A phenylalanine on one of the target's helices sat where both helices of a 76-residue minibinder met it, with other aromatic side chains and a run of charged residues close by. The target was a KilA-N domain-containing protein from Bacteroidales.

Target sequence: MPTRKPKKSFEMKKVNGIEIRQRLSDGYMDAMAICDACDKDFADYIQIRFTKRFLVELSRDTGINESDLIQKEDGVDEIWVHPQIAINLAQWASPKLAVIIPKWALEWSIKSAKTMEPTEKPKFVSSSGVKFEDIDPSFAAMISKAAKFNPDEDNTEP

Starting binder sequence: DDDDDDDDKEMRRFFKRRNNRAIKRFEYLKEKAKKSSSEKDKKIVKVASEILEILYKQRKLYERIAQKDVDDDDDD

Structure prediction before any mutation:
Amino acid sequence: MPTRKPKKSFEMKKVNGIEIRQRLSDGYMDAMAICDACDKDFADYIQIRFTKRFLVELSRDTGINESDLIQKEDGVDEIWVHPQIAINLAQWASPKLAVIIPKWALEWSIKSAKTMEPTEKPKFVSSSGVKFEDIDPSFAAMISKAAKFNPDEDNTEP
Amino acid sequence: DDDDDDDDKEMRRFFKRRNNRAIKRFEYLKEKAKKSSSEKDKKIVKVASEILEILYKQRKLYERIAQKDVDDDDDD
């Protein structure tokens, strides 16, 4: 049996001054922080009937019990959710997070297979005013390019 | 008076639209980055492809939910 535990516990990213943490042991994300960054309430999200149906289908797909897909920590106001739930939550909470959260969920999988390093903080602002300064610079450039794809700037539609 | 089905269908369409919009943005980014042979753009293509795989999985789950609404009692 192993004689030592890993020391690292979280990856962290900031959105609107809120630290959104991702648990390194399993990739679960801090749902309360996601909601706080968007001025939303997690209780509203989990009461949506579609959310409950999504949990059922995700549980079937992953083999993880529904009670383990959303984990409330005793004695603290923290809720940890499976990465795909974090993505679905972000899609409800904010169009900008619907793009950013999938990137973070994938990024931690890559970094967990490699040595972890903190990312530098690029300075840029999306068109909706959401700051990307706490995102990996190479990914921040990609997200900024995606955010600049504006439907109002159509180049093909009659 | 019993409109729970209508609210559920509206939320399903909402999540599907948000997911499809994210897909379109990353597909656009991927296509633009493919036109360059720089190492930065090659990394963008790889990352966008991996993000798209996640978003396609989300779309499949949403479609499975929608199919169960059509089938109600049977899953032929």
């Amino acid at each position: 049996m192993p004689t030592r535990k890993p020391k690292k516990s979280f990856e962290m990213k900031k959105v609107n001054g809120i630290e959104i943490r991702q648990r390194l042991s399993d990739g679960y994300m801090d749902a309360m922080a996601i909601c706080d960054a968007c001025d939303k309430d997690f209780a509203d999200y989990i009461q949506i009937r579609f959310t409950k149906r999504f949990l059922v289908e995700l549980s079937r797909d992953t083999g993880i019990n529904e009670s383990d897909l959303i984990q409330k920590e005793d004695g603290v106001d923290e809720i940890w959710v499976h990465p795909q739930i974090a993505i679905n939550l972000a899609q409800w909470a904010s169009p900008k997070l619907a793009v950013i959260i999938p990137k973070w969920a994938l990024e931690w999988s890559i970094k967990s297979a490699k040595t972890m390093e903190p990312t530098e903080k690029p300075k840029f602002v999306s068109s909706s005013g959401v700051k990307f300064e706490d995102i990996d610079p190479s990914f921040a450039a990609m997200i900024s390019k995606a955010a600049k794809f504006n439907p109002d700037e159509d180049n093909t539609e009659p | 008076d019993d409109d729970d089905d209508d609210d559920d269908k509206e939320m399903r369409r909402f999540f599907k639209r948000r997911n499809n919009r994210a897909i379109k943005r990353f597909e656009y980014l991927k296509e633009k980055a493919k036109k360059s042979s720089s190492e930065k753009d090659k990394k963008i293509v790889k990352v966008a492809s991996e993000i798209l795989e996640i978003l396609y999985k989300q779309r499949k789950l949403y479609e499975r939910i929608a199919q169960k609404d059509v089938d109600d009692d049977d899953d032929d």

That phenylalanine was the target's F50, contacted at the start by the binder's D8, R12 and F15 from helix 1 and by Y62 and I65 from helix 2. Each trial mutated the binder and was compared with the running best, initially the starting design. Every structure, gain, loss and tie described here was estimated by computation, and none was measured.

## Trial 1

R18K+F26L+Y28M, all in helix 1, ranked lower than the starting design. Binder R18 had hydrogen-bonded to the backbone of target Q91 and rested against Q91 and P95, whereas lysine only grazed them. Binder position 26 traded target V99 and I143 for F139, position 28 lost target F149, and the pose moved. Lysine may have been a poor substitute for arginine's broad guanidinium group, but the removal of the aromatic rings could equally have been responsible.

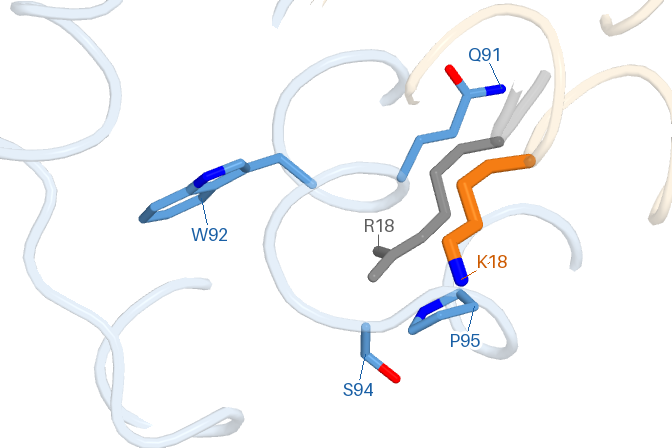
R18K beside target Q91, W92 and P95, with the old side chain in gray, the new one in orange and the target's residues in blue. Only one of the repeated predictions is pictured each time, with dashes for its possible hydrogen bonds; the text goes by what most predictions agree on, which may be fewer bonds.

## Trial 2

F15R+L29Q made a poorer predicted binder. In helix 1, F15 had lain against target F50, N88, Q91 and W92. Arginine stayed in that patch and hydrogen-bonded to target T51 and N88, while glutamine at 29 lost the leucine's contact with target M142. Both mutations put polar groups against nonpolar surface, a cost the new hydrogen bonds perhaps could not repay.

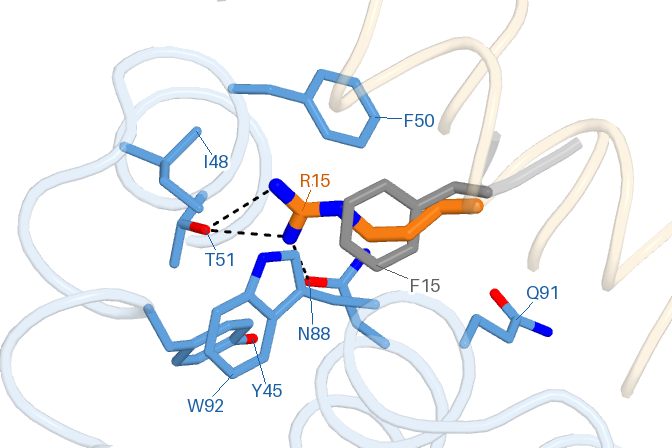
F15R among target F50, T51, N88, Q91 and W92.

## Trial 3

R18L+R21E+Y62L ranked far lower, and the variant could not be placed reliably on the target. Binder Y62, in helix 2, had met the rings of target F50 and F54 and hydrogen-bonded to N88 and Q91. Leucine offers neither an aromatic ring at 62 nor a side-chain hydrogen bond at 18. Those losses seemed likelier causes than the charge reversal at binder R21, which had only brushed target P151.

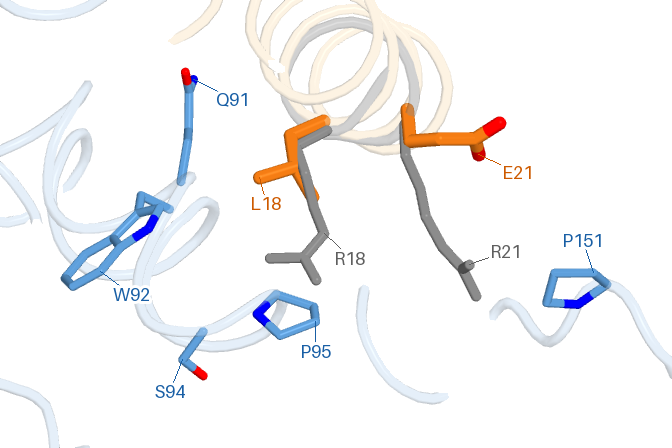
R18L+R21E overlaid on the earlier pose, near target Q91, P95 and P151.

## Trial 4

L61M+Y62F, in helix 2, ranked about level with the starting design and was not kept. Methionine retained the leucine's contacts with target F54, E57 and D61 and also reached L58. Phenylalanine stayed against target F50 and F54 but, lacking a hydroxyl, gave up the hydrogen bonds to N88 and Q91. The ring therefore seemed to matter more than the hydroxyl, unless methionine masked a loss.

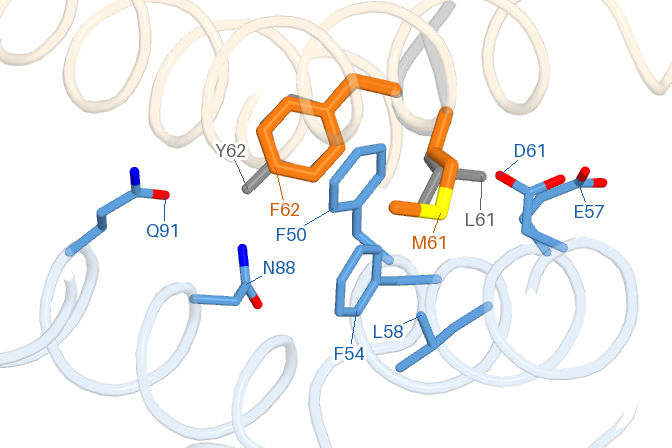
L61M+Y62F with target F50, F54, L58, N88 and Q91.

## Trial 5

With N19R+Y62R+R64S, the design was far less likely to bind, by the model, and no dependable arrangement of the complex emerged. Binder N19, in helix 1, had hydrogen-bonded to target Q91, and binder R64, in helix 2, had formed salt bridges with target E57 and D61. Serine cannot make such bridges, and arginine at 62 put a charge in place of a ring that had faced aromatic surface. Any of these changes could have contributed.

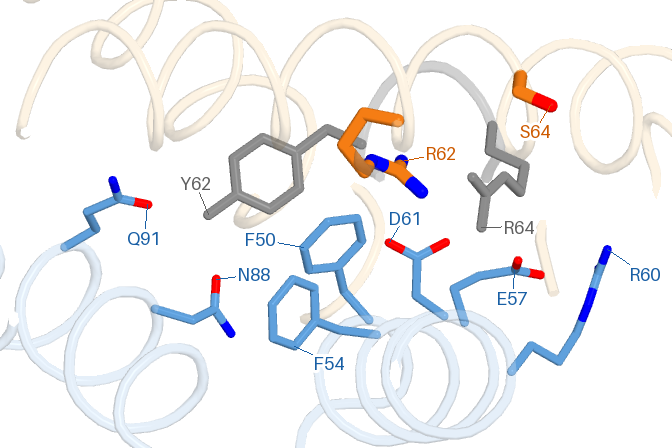
Y62R+R64S superimposed on the earlier pose, with target F50, F54, E57 and D61.

## Trial 6

N19V+L61P+D69L was far inferior by the score, leaving the binder's placement uncertain. Valine removed the amide that had bonded to target Q91, and leucine removed the charge that had paired with target R53. Proline at 61 fell within helix 2, opposite target F54. Because proline lacks the backbone hydrogen-bond donor a helix needs, it may have distorted that stretch.

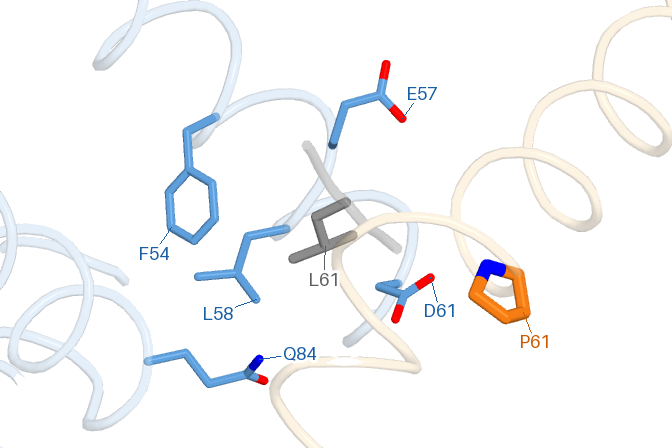
L61P mapped onto the earlier pose, facing target F54, E57 and D61.

## Trial 7

I54A ranked higher and became the running best. This helix 2 isoleucine had made only glancing contact with target I87, P102 and L106. With alanine there, the binder's backbone hydrogen-bonded to target Q84, and binder K57 gained a salt bridge with target D61. The smaller, helix-favoring side chain probably let the helix settle more closely against the target.

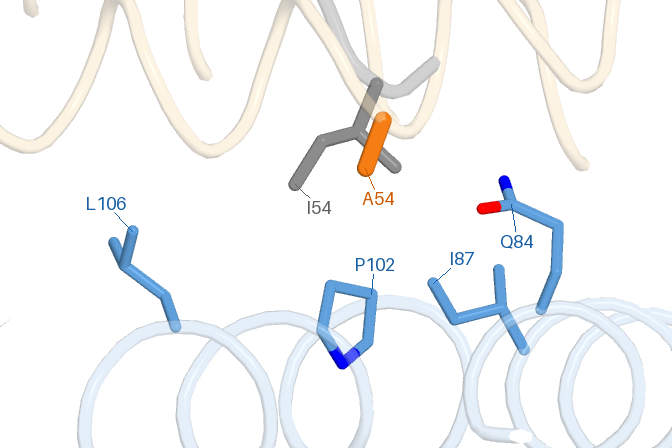
I54A near target Q84, I87, P102 and L106.

## Trial 8

F15M+S49T gave a better predicted binder, and both mutations were carried forward. Methionine kept the phenylalanine's contacts with target F50, N88, Q91 and W92, though not Y45. Nearby, binder M11 reached target W92, and binder R18 hydrogen-bonded to that tryptophan's backbone. A flexible nonpolar chain may have fitted this patch more easily than a rigid ring. Position 49, in helix 2, had no lasting target contact before or after, although this trial could not exclude a contribution from it.

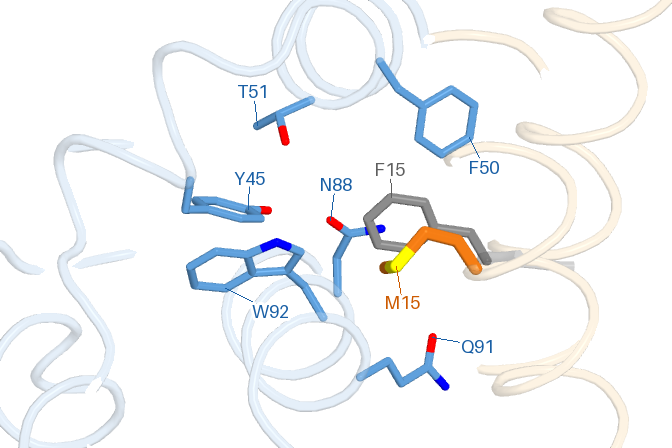
F15M surrounded by target Y45, F50, N88, Q91 and W92.

## Trial 9

R12S+M15L, in helix 1, was inferior to the running best by the score. Serine still touched target F50, as arginine had. Leucine kept target F50, Q91 and W92 but lost N88, and binder D8 lost its hydrogen bond to the backbone of target F50. Branched leucine possibly lacked methionine's reach, though the shortening at position 12 may also have counted.

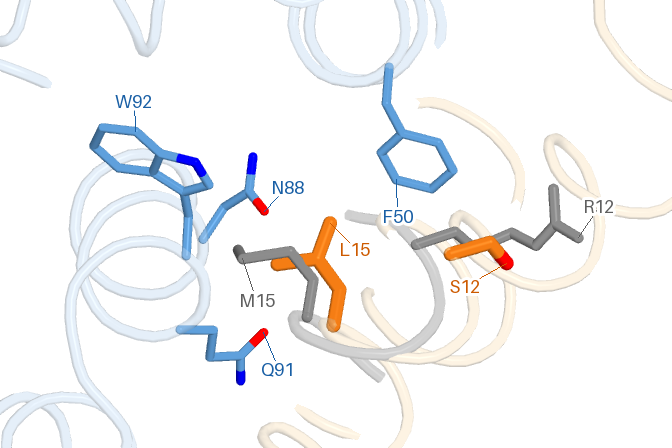
R12S+M15L with target F50, N88, Q91 and W92, the old binder overlaid on the new pose.

## Trial 10

R25V+I65P made a far poorer predicted binder. In helix 2, I65 had nestled among target F50, R53, F54 and E57, and proline kept only a backbone hydrogen bond to R53. In helix 1, valine at 25 still met target V99 but lost the arginine's bond to the backbone of target A147. The binder shifted, and its D8 lost the bonds to target F50 and R53. Replacing a well-seated side chain with a helix breaker was the likelier cause, but it was not tested alone.

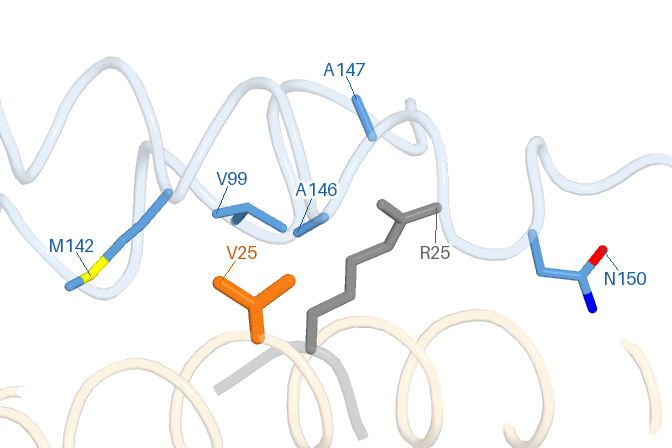
R25V next to target V99, A146 and A147.

## Trial 11

R21E+K40L+K68I ranked lower than the running best. Binder positions 21 and 40 only skimmed the target before and after. Late in helix 2, K68 had formed a salt bridge with target E57 while lying near the like-charged target R60. Isoleucine still touched E57 but removed both charge interactions, and binder R18 and Q58 lost hydrogen bonds to target W92 and N88, respectively. These polar losses may have outweighed any relief from repulsion.

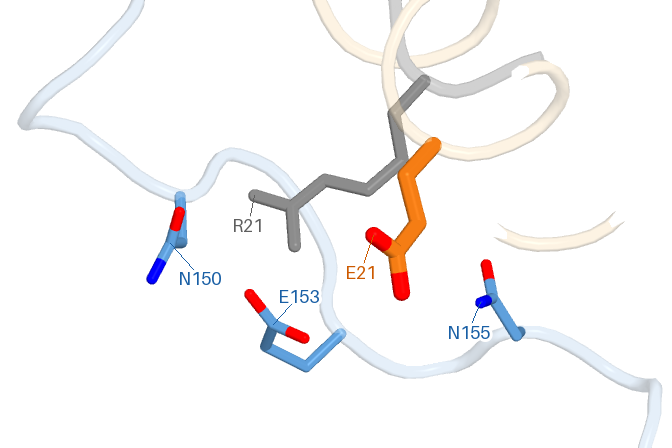
R21E near target N150, E153 and N155.

## Trial 12

I51V+E53K+L61A, all in helix 2, was more likely to bind, by the model, and became the running best. Valine kept target P102 and L106 but released K103, which binder V47 picked up. Alanine at 61 kept only target F54, giving up E57, L58 and D61, and binder position 53 had no persistent contact either way. The pose changed, so smaller side chains may have allowed a better seating. Still, the contacts were mostly losses and did not explain the gain.

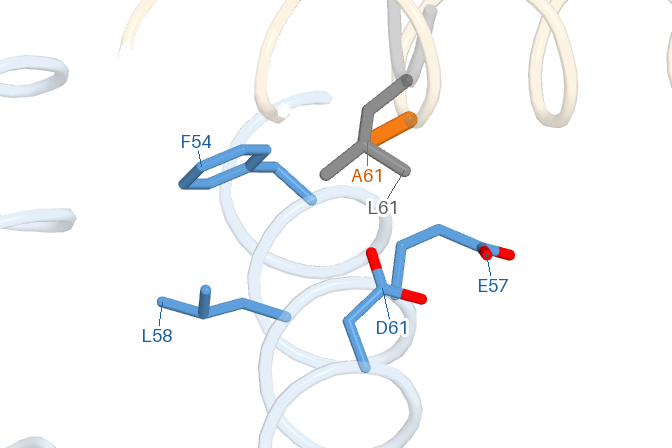
L61A opposite target F54, E57, L58 and D61.

## Trial 13

E50K left the ranking essentially unchanged and was not adopted. Glutamate and lysine at this helix 2 position both lay against target L106 and I110. Those nonpolar partners presumably met the hydrocarbon stem of either side chain, making the sign of the charge unimportant.

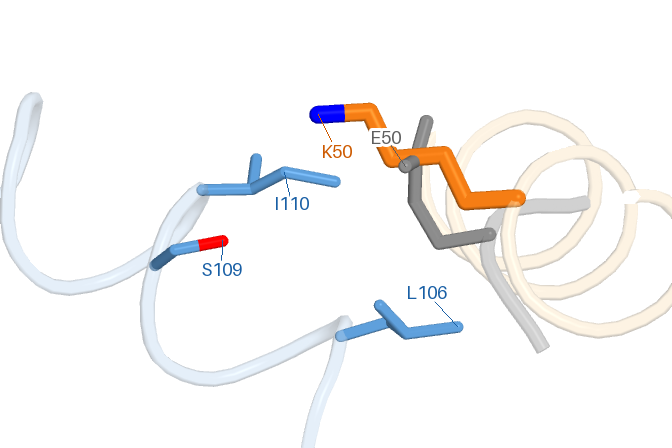
E50K alongside target L106, S109 and I110.

## Trial 14

R13K was comparable by the score, so the running best stood. Neither side chain at this helix 1 position held a consistent contact with the target, and the positive charge was preserved. Some contacts changed elsewhere, such as binder L29 meeting target F139 and M142, without evident net benefit.

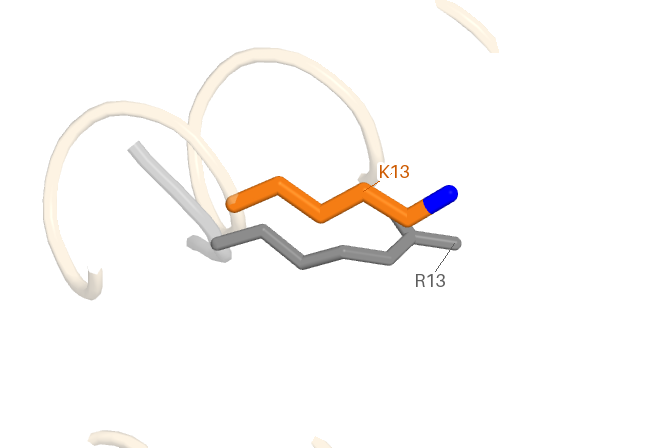
R13K, with no target residue near enough to draw.

## Trial 15

M15F ranked lower, and methionine stayed. The restored phenylalanine touched target F50, N88 and W92 but not Q91. Binder M11 lost target F50 and W92, although binder F14 gained W92, and binder Q58 lost its hydrogen bond to target N88. This reversal isolated the preference for methionine at 15 and suggested that the ring disturbed the fit of its neighbors.

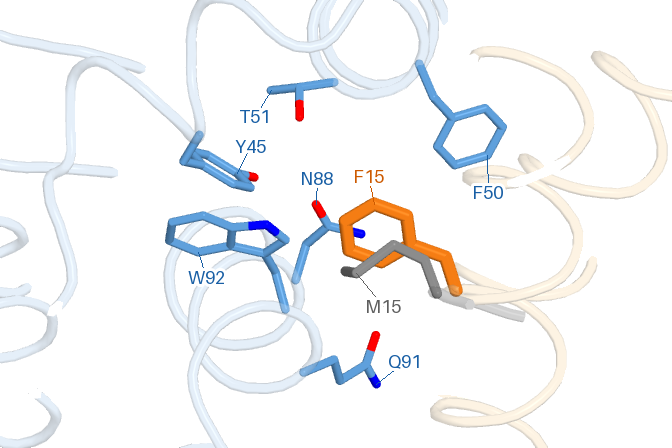
M15F amid target F50, N88, Q91 and W92.

## Trial 16

V47L was about as likely to bind as the running best, by the model, and was not retained. In helix 2, leucine kept the valine's contacts with target K103, E107 and I110 and added L106. There was apparently room for a larger side chain, but little reward for filling it.

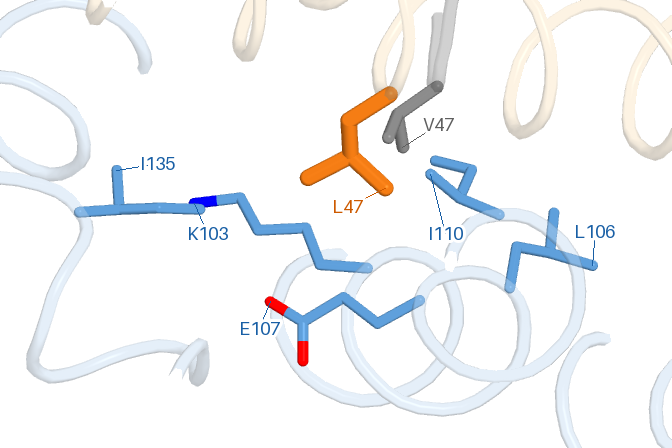
V47L against target K103, L106, E107 and I110.

## The resulting design

The overall best was the design from trial 12, carrying F15M+S49T+I51V+E53K+I54A+L61A. It ranked far higher than the start, and its interface was predicted with confidence.

Final binder sequence: DDDDDDDDKEMRRFMKRRNNRAIKRFEYLKEKAKKSSSEKDKKIVKVATEVLKALYKQRKAYERIAQKDVDDDDDD

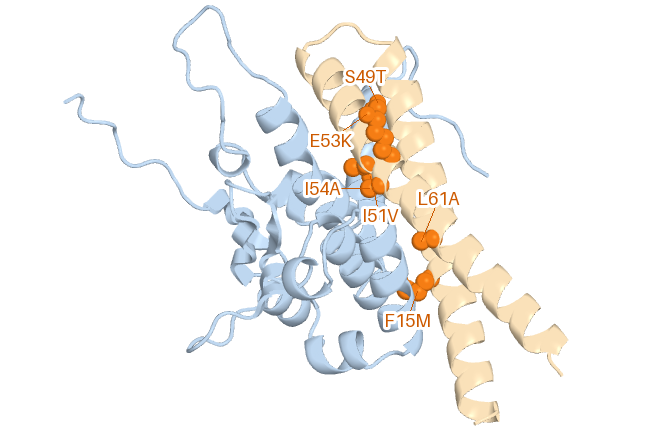
The whole final complex, with the target in pale blue, the binder in pale orange and the side chains that differ from the start as orange spheres.

The predictions favored a binder that covered target F50, F54 and W92 with nonpolar side chains, supplied here by M11, M15, Y62 and I65. At binder position 15, methionine was preferred to phenylalanine, and variants containing leucine or arginine ranked lower. At 62, an aromatic ring appeared important and its hydroxyl dispensable. Alanine was favored over isoleucine at binder position 54, while the smaller residues at 51 and 61 were supported only jointly, along with E53K.

Polar contacts surrounded this core in the favored design. Binder R18, N19 and Q58 hydrogen-bonded to target Q91, binder D8 and D69 paired with target R53, and binder R64 paired with target E57 and D61. The substitutions tried at binder positions 13, 47 and 50 made little difference. Although the evidence came from combined mutations, the predictions argued against stripping away those polar partners, and most strongly against designs that lost the ring at 62 or put proline into helix 2 at 61 or 65.